The target was a VOC domain-containing protein.

Target sequence: MSPTIRSLVIPVSDLDAAKAVYTALLGAPHTDESYYVGYNVDGFEVALNPGDETAGPVAFADVEDLDATRETLLAAGATERTAPRHVAPETRICVLADADGNPFGLRGRQTSALPGASGGAVSGG

Starting nanobody, numbered sequentially along its chain: QLQLVESGGGLVQAGGSMRLSCAASRNDDFNWMGWHRQAPGKQRELVAKIVGKGIDYADSVKGRFTISRDNTKNTVYLQMNSLKVEDTAVYYCAAAGLYFSMAYWGQGTQVTVSS

The predicted pose of the binder on its target:
């Protein structure tokens, strides 16, 4: 299925100062923690992430299969910046770069544990 | 499964010192690590944090507590000096990484300061 770019992560050195700016621009954050501030802008996530601001902003595409998409993009000439890792129990991310060194992210959400999912038998199996 | 494990708590006399440790079970490139505390009937409050090379403290502990980190061991420390009865609480280690990382919390370690 087609990837969808759903978020932008902005590394910031002073989260409170950055929050003041982005709250003025975007309105109140949906998530407001000492380690993370998130804004939902009509279904698009803008996230302030305390850390080294020299990393620059990273757009993330939501993908169905992180590993397969990552391998396809590496074969197409992307390079790896951050190896796949969990950021939540059902969520992994990685960060790649294009030939000019511009970073972009992939986020894979696992939905296999949906409550009430049918386990109906399938002929042939 | 990533875990944070606190140690070093216990009973101490007012004016005394204590050092807490928090070890992560694996290296996940945490860019945010810190200590919170929760006294009985109170809300959890941030005590100290490290973000990159930056360090910040709650006003109530400035000059008495020192946070430090040993990156080679994935361990963060809280040195607590000049302890007061008001410092009595369960102390929790927390860590978070970049890019949508949820916070990971330890199980807590009790610090009791007697007068």
């Amino acid at each position: 299925m087609s990837p969808t770019i759903r978020s932008l992560v902005i590394p910031v050195s002073d989260l409170d100062a950055a929050k003041a700016v982005y709250t003025a621009l975007l309105g109140a954050p949906h998530t407001d923690e000492s380690y993370y501030v998130g804004y939902n802008v009509d279904g698009f996530e803008v996230a302030l992430n305390p850390g080294d601001e020299t990393a620059g902003p990273v757009a993330f595409a939501d993908v169905e299969d992180l590993d397969a998409t990552r391998e396809t993009l590496l074969a197409a000439g992307a390079t790896e910046r951050t190896a796949p890792r969990h950021v939540a129990p059902e969520t992994r991310i990685c960060v790649l770069a294009d030939a000019d060194g511009n970073p972009f992210g992939l986020r894979g959400r696992q939905t296999s544990a949906l409550p009430g999912a049918s386990g109906g038998a399938v002929s042939g199996g | 499964q990533l875990q944070l494990v606190e140690s070093g708590g216990g009973l101490v006399q007012a004016g005394g010192s204590m050092r807490l440790s928090c070890a992560a079970s694996r290296n996940d490139d945490f860019n945010w690590m810190g200590w919170h505390r929760q006294a009985p009937g109170k809300q959890r409050e941030l005590v100290a944090k490290i973000v990159g090379k930056g360090i910040d403290y709650a006003d109530s502990v400035k000059g008495r507590f020192t946070i430090s980190r040993d990156n080679t061991k994935n361990t963060v420390y809280l040195q607590m000096n000049s302890l007061k009865v008001e410092d009595t609480a369960v102390y929790y280690c927390a860590a978070a990484g970049l890019y949508f990382s949820m916070a990971y919390w330890g199980q807590g370690t009790q610090v009791t300061v007697s007068s």

All structures described here, and every gain, loss or lack of change, were computed rather than measured.

## Design 1: p.Ala96Trp

With p.Ala96Trp in CDR3, the nanobody underperformed the starting design in silico. Ala96 had rested against the target's Tyr35, whereas the tryptophan variant could not be placed reliably. The large ring may have lacked room, but no dependable contacts were available to show this.

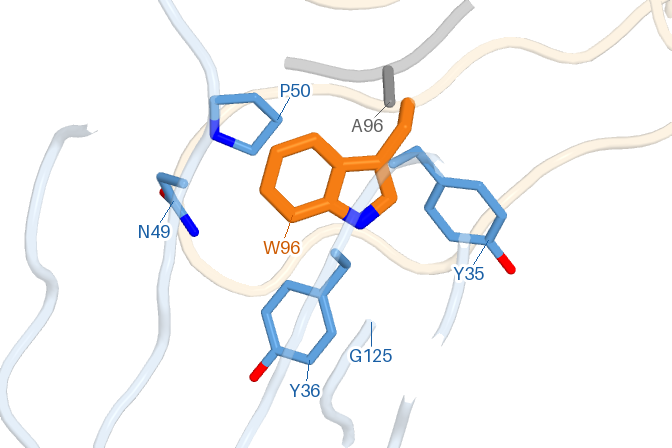
The p.Ala96Trp edit, with the old side chain in gray, the new one in orange, and target residues including Tyr35 and Tyr36 in blue. Throughout, dashed lines are the polar contacts of just the one model drawn; only those that persist from model to model count as bonds in the text.

## Design 2: p.Met102Ile

The CDR3 edit p.Met102Ile roughly matched the starting design and was set aside. Isoleucine preserved the backbone hydrogen bond with target Val87 and the packing on Ala88, and gave up methionine's contact with Pro89 at no evident cost.

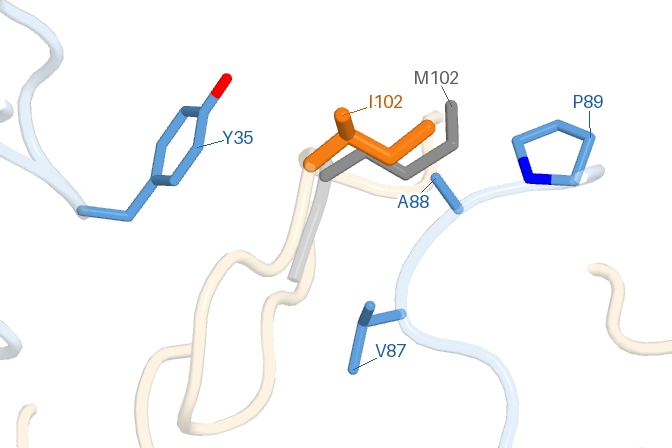
The p.Met102Ile edit beside target Val87, Ala88 and Pro89.

## Design 3: p.Gly97Ile

Carrying p.Gly97Ile in CDR3, this design outperformed the start in silico and became the best design so far. Glycine had only grazed target Asn49, while isoleucine packed against Val87, a hydrophobic pairing that plausibly helped. The binder's Phe100 also traded target Ser7, Val9 and Glu45 for Val87 and Ala88, and its Arg26 gained a hydrogen bond to the backbone of target His86.

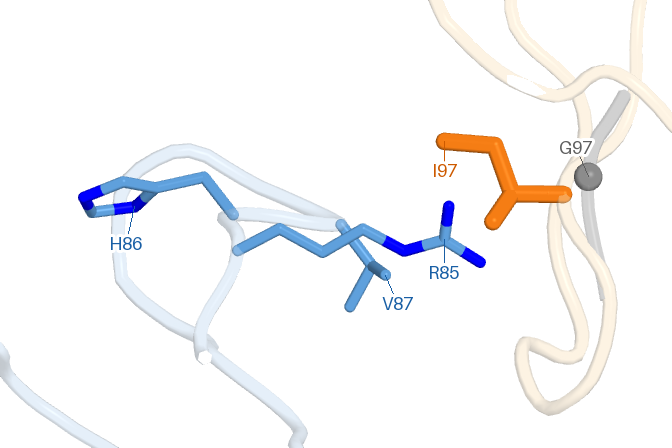
The p.Gly97Ile edit with target Arg85, His86 and Val87.

## Design 4: p.Ala103Leu

Adding p.Ala103Leu in CDR3 made little difference against the best design so far, so alanine stayed. Both residues lay against target Tyr35. The pose shifted, bringing a salt bridge between binder Asp28 and target Arg85 but separating binder Trp32 from target Pro50. Gains and losses may have cancelled.

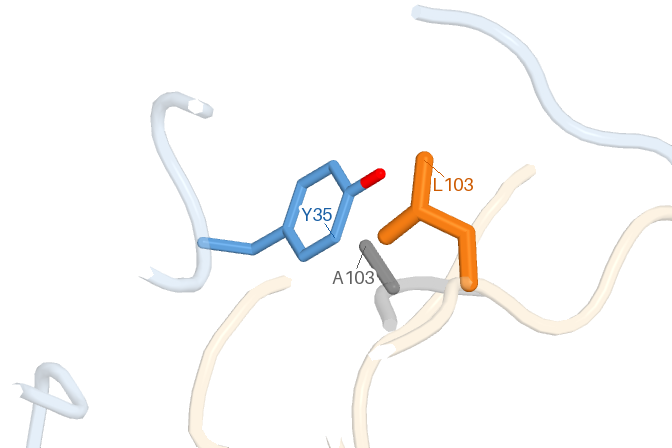
The p.Ala103Leu edit next to target Tyr35.

## Design 5: p.Trp32Tyr

In CDR1, p.Trp32Tyr performed on a par with the best design so far and was not kept. Tyrosine still packed against target Ser34 and Tyr35, though not Pro50, and hydrogen-bonded to Ser34 where tryptophan had bonded to that residue's backbone. Another aromatic ring with a polar group apparently sufficed.

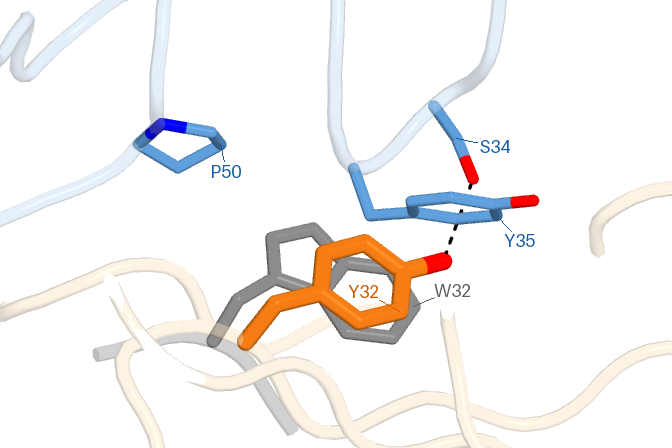
The p.Trp32Tyr edit with target Ser34, Tyr35 and Pro50.

## Design 6: p.Phe100Gly

The CDR3 edit p.Phe100Gly outperformed the best design so far in silico and was carried forward. Phenylalanine's packing on target Val87 and Ala88 gave way to a hydrogen bond from the glycine backbone to target Asn49. Glycine permits backbone angles that other residues disfavor, which may have let the loop settle. Elsewhere, binder Asp29 gained a salt bridge with target Arg85, while binder Arg26 lost its bond to target His86.

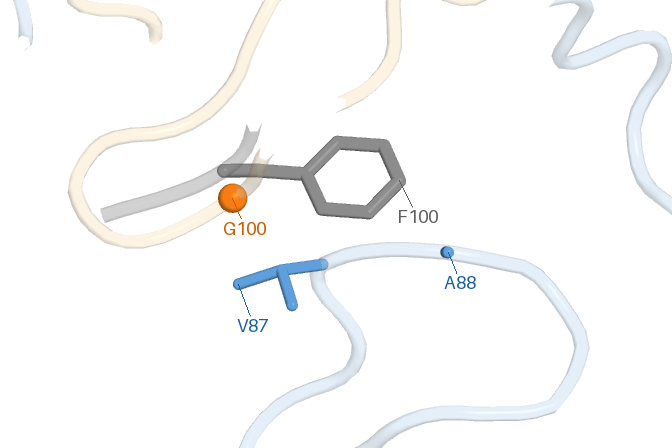
The p.Phe100Gly edit near target Val87 and Ala88.

## Design 7: p.Ala103Leu

Repeated with Gly100 present, p.Ala103Leu outperformed the best design so far in silico and was retained alongside Ile97 and Gly100. Leucine, like alanine, touched target Tyr35. Target Ser34 gained a hydrogen bond from binder Trp32 and packing from binder Lys49, and the binder's Arg26 bond returned as its Asp29 salt bridge disappeared. Comparison with design 4 suggested that leucine's value depended on the residue at position 100.

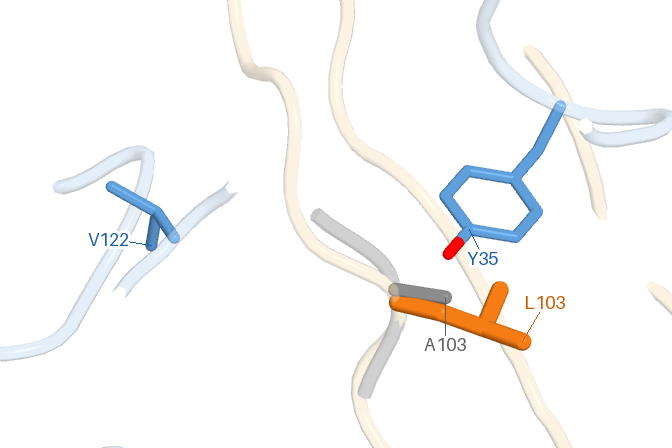
The p.Ala103Leu edit with target Tyr35 and Val122.

## Design 8: p.Ile97Met

The p.Ile97Met variant underperformed the best design so far in silico and was dropped. Methionine kept isoleucine's contact with target Val87 and also reached His86, so the contacts did not explain the decline. A flexible chain may have been costlier to hold in place than a branched one.

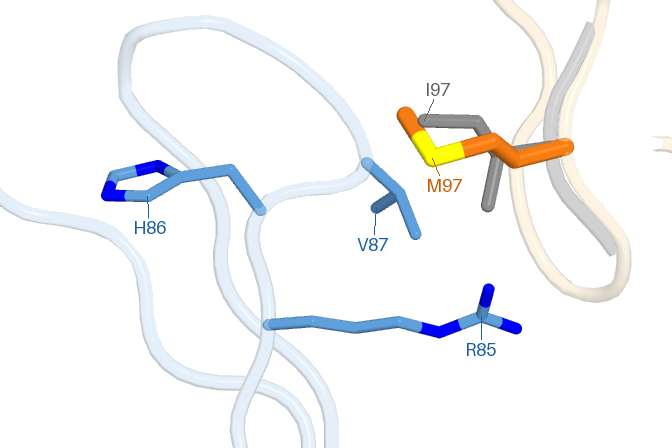
The p.Ile97Met edit alongside target Arg85, His86 and Val87.

## Design 9: p.Tyr99Phe

With p.Tyr99Phe in CDR3, the nanobody underperformed the best design so far by a wide margin. Tyr99 had nestled among the target's hydrophobic strand residues Val9, Val58, Phe60, Ile93 and Val95, its backbone hydrogen-bonded to Asn49. The variant yielded no trustworthy binding geometry. Only the hydroxyl had been removed, suggesting that it mattered, although tyrosine's contacts did not reveal why.

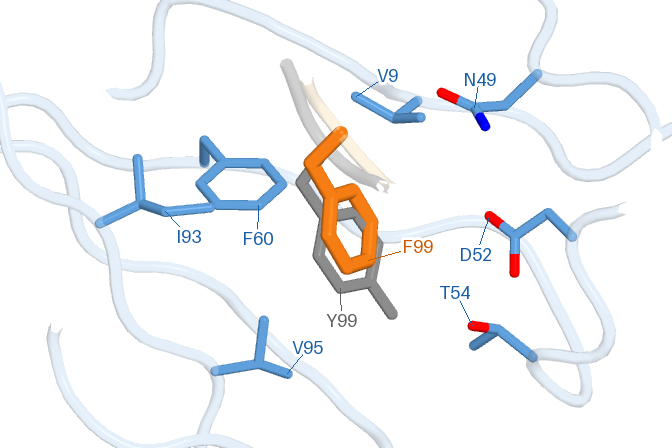
The p.Tyr99Phe edit amid target residues including Val9, Asn49, Phe60, Ile93 and Val95.

## Design 10: p.Asp29Gln

The CDR1 edit p.Asp29Gln came out about level with the best design so far and was not adopted. Aspartate had only brushed target Arg85, and glutamine made similarly faint contact with Arg85 and Thr82. A negative charge seemed dispensable at this peripheral position.

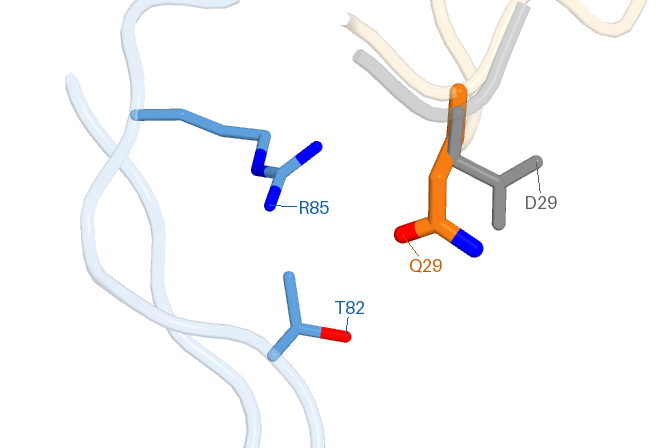
The p.Asp29Gln edit near target Thr82 and Arg85.

## Design 11: p.Ala96Ile

In silico, p.Ala96Ile greatly underperformed the best design so far. Isoleucine still met target Tyr35, but surrounding contacts changed, and binder Met102 lost target Pro89. Together with the tryptophan result, this suggested that position 96 needed a small side chain.

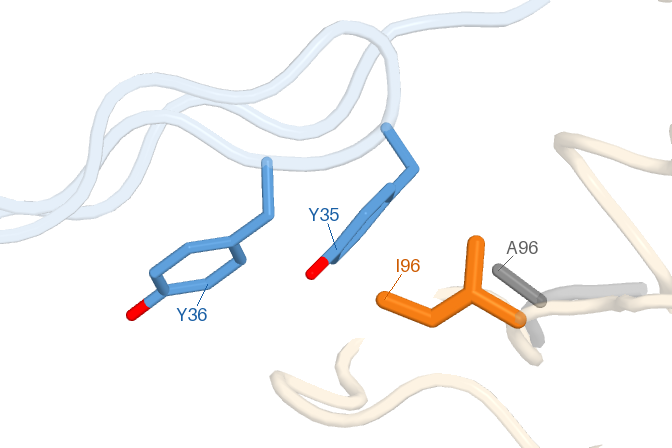
The p.Ala96Ile edit beside target Tyr35 and Tyr36.

## Design 12: p.Trp32Leu

The design bearing p.Trp32Leu fell far below the best design so far. Leucine maintained the packing against target Tyr35 but lost tryptophan's hydrogen bonding to Ser34, and binder Gly100 lost its bond to target Asn49. Since tyrosine had been tolerated earlier, a purely aliphatic side chain was probably insufficient here.

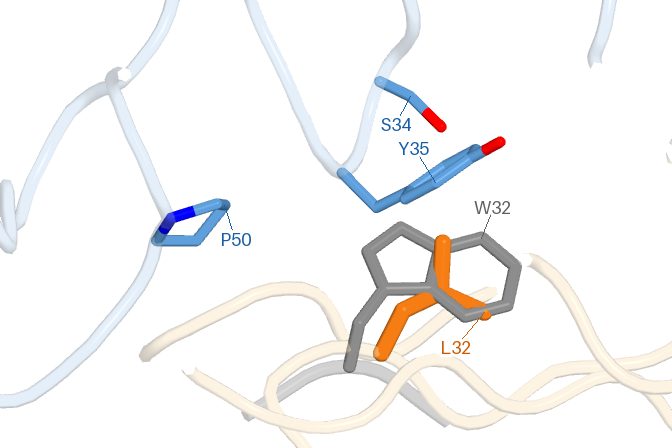
The p.Trp32Leu edit with target Ser34, Tyr35 and Pro50.

## Design 13: p.Leu103Pro

Against the best design so far, p.Leu103Pro underperformed sharply in silico. Proline stayed on target Tyr35, but the contacts that target Ser34 had gained with leucine's arrival vanished, and binder Met102 left target Ala88. Proline restricts the backbone and lacks an amide hydrogen, so it may have distorted CDR3.

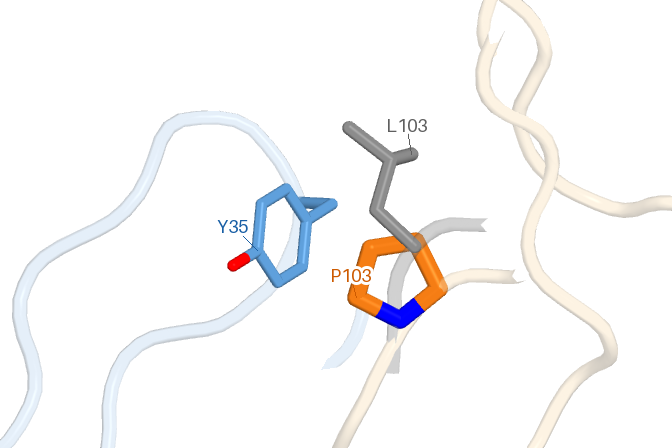
The p.Leu103Pro edit next to target Tyr35.

## Design 14: p.Asn31Tyr

The CDR1 edit p.Asn31Tyr heavily underperformed the best design so far. Asparagine had hydrogen-bonded to the backbone of target Pro50. Tyrosine bonded instead to the backbone of target Tyr35 and lay across Asn49, Pro50 and Gly51, while binder Ile97 lost target Val87. Accommodating the ring may have disrupted more useful contacts than it supplied.

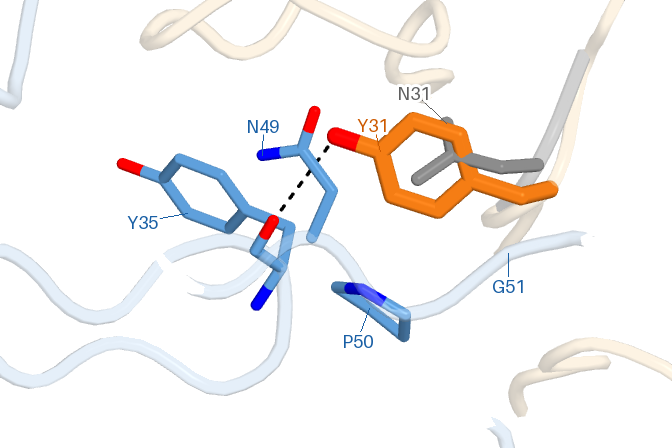
The p.Asn31Tyr edit among target Tyr35, Asn49, Pro50 and Gly51.

## Design 15: p.Gly52Thr

In CDR2, p.Gly52Thr was essentially neutral, leaving the best design so far unchanged. Glycine had skimmed target Gly51 and Asp52, and threonine packed against Gly51. However, the pose moved and binder Gly100 lost its hydrogen bond to target Asn49, possibly offsetting the added packing.

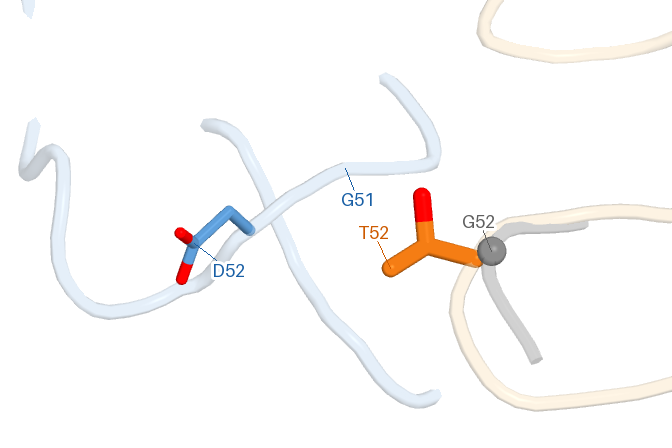
The p.Gly52Thr edit near target Gly51 and Asp52.

## Design 16: p.Tyr104Phe

With p.Tyr104Phe in CDR3, the nanobody performed much like the best design so far, and tyrosine stayed. Phenylalanine kept the contact with target Val87 and replaced the hydrogen bond to the Ala88 backbone with packing on that residue. Unlike at position 99, the ring alone appeared to be enough.

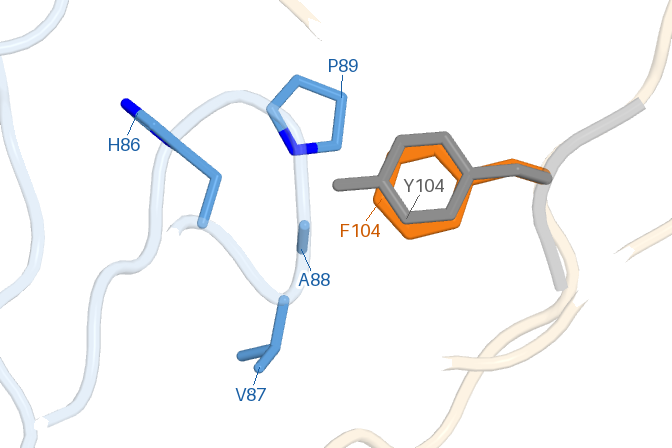
The p.Tyr104Phe edit with target His86, Val87, Ala88 and Pro89.

## The overall best design

Design 7, combining p.Gly97Ile, p.Phe100Gly and p.Ala103Leu, was the best overall. It far outperformed the start in silico, and its interface was predicted with moderate confidence.

Final sequence: QLQLVESGGGLVQAGGSMRLSCAASRNDDFNWMGWHRQAPGKQRELVAKIVGKGIDYADSVKGRFTISRDNTKNTVYLQMNSLKVEDTAVYYCAAAILYGSMLYWGQGTQVTVSS

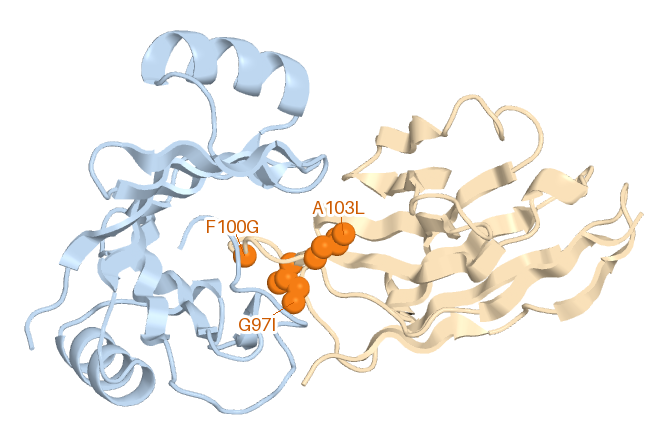
The whole final complex, with the target in pale blue, the binder in pale orange and the side chains that differ from the start as orange spheres.

## What the predictions favored

The modelled interface rested mainly on CDR3. The predictions favored tyrosine at binder position 99 against the target's hydrophobic strands, isoleucine at 97 against target Val87, and glycine at 100 with its backbone bonded to target Asn49. Target Tyr35 was best served by a small alanine at 96 and, once Gly100 was present, leucine at 103. In CDR1, they favored a compact asparagine at 31 for the backbone of target Pro50, and a hydrogen-bonding aromatic at 32 for target Ser34 and Tyr35.

Binder positions 29, 52, 102 and 104 tolerated the edits tried without benefiting. The changes to avoid were added bulk at 31 or 96, leucine at 32, methionine at 97, loss of the hydroxyl at 99 and proline at 103.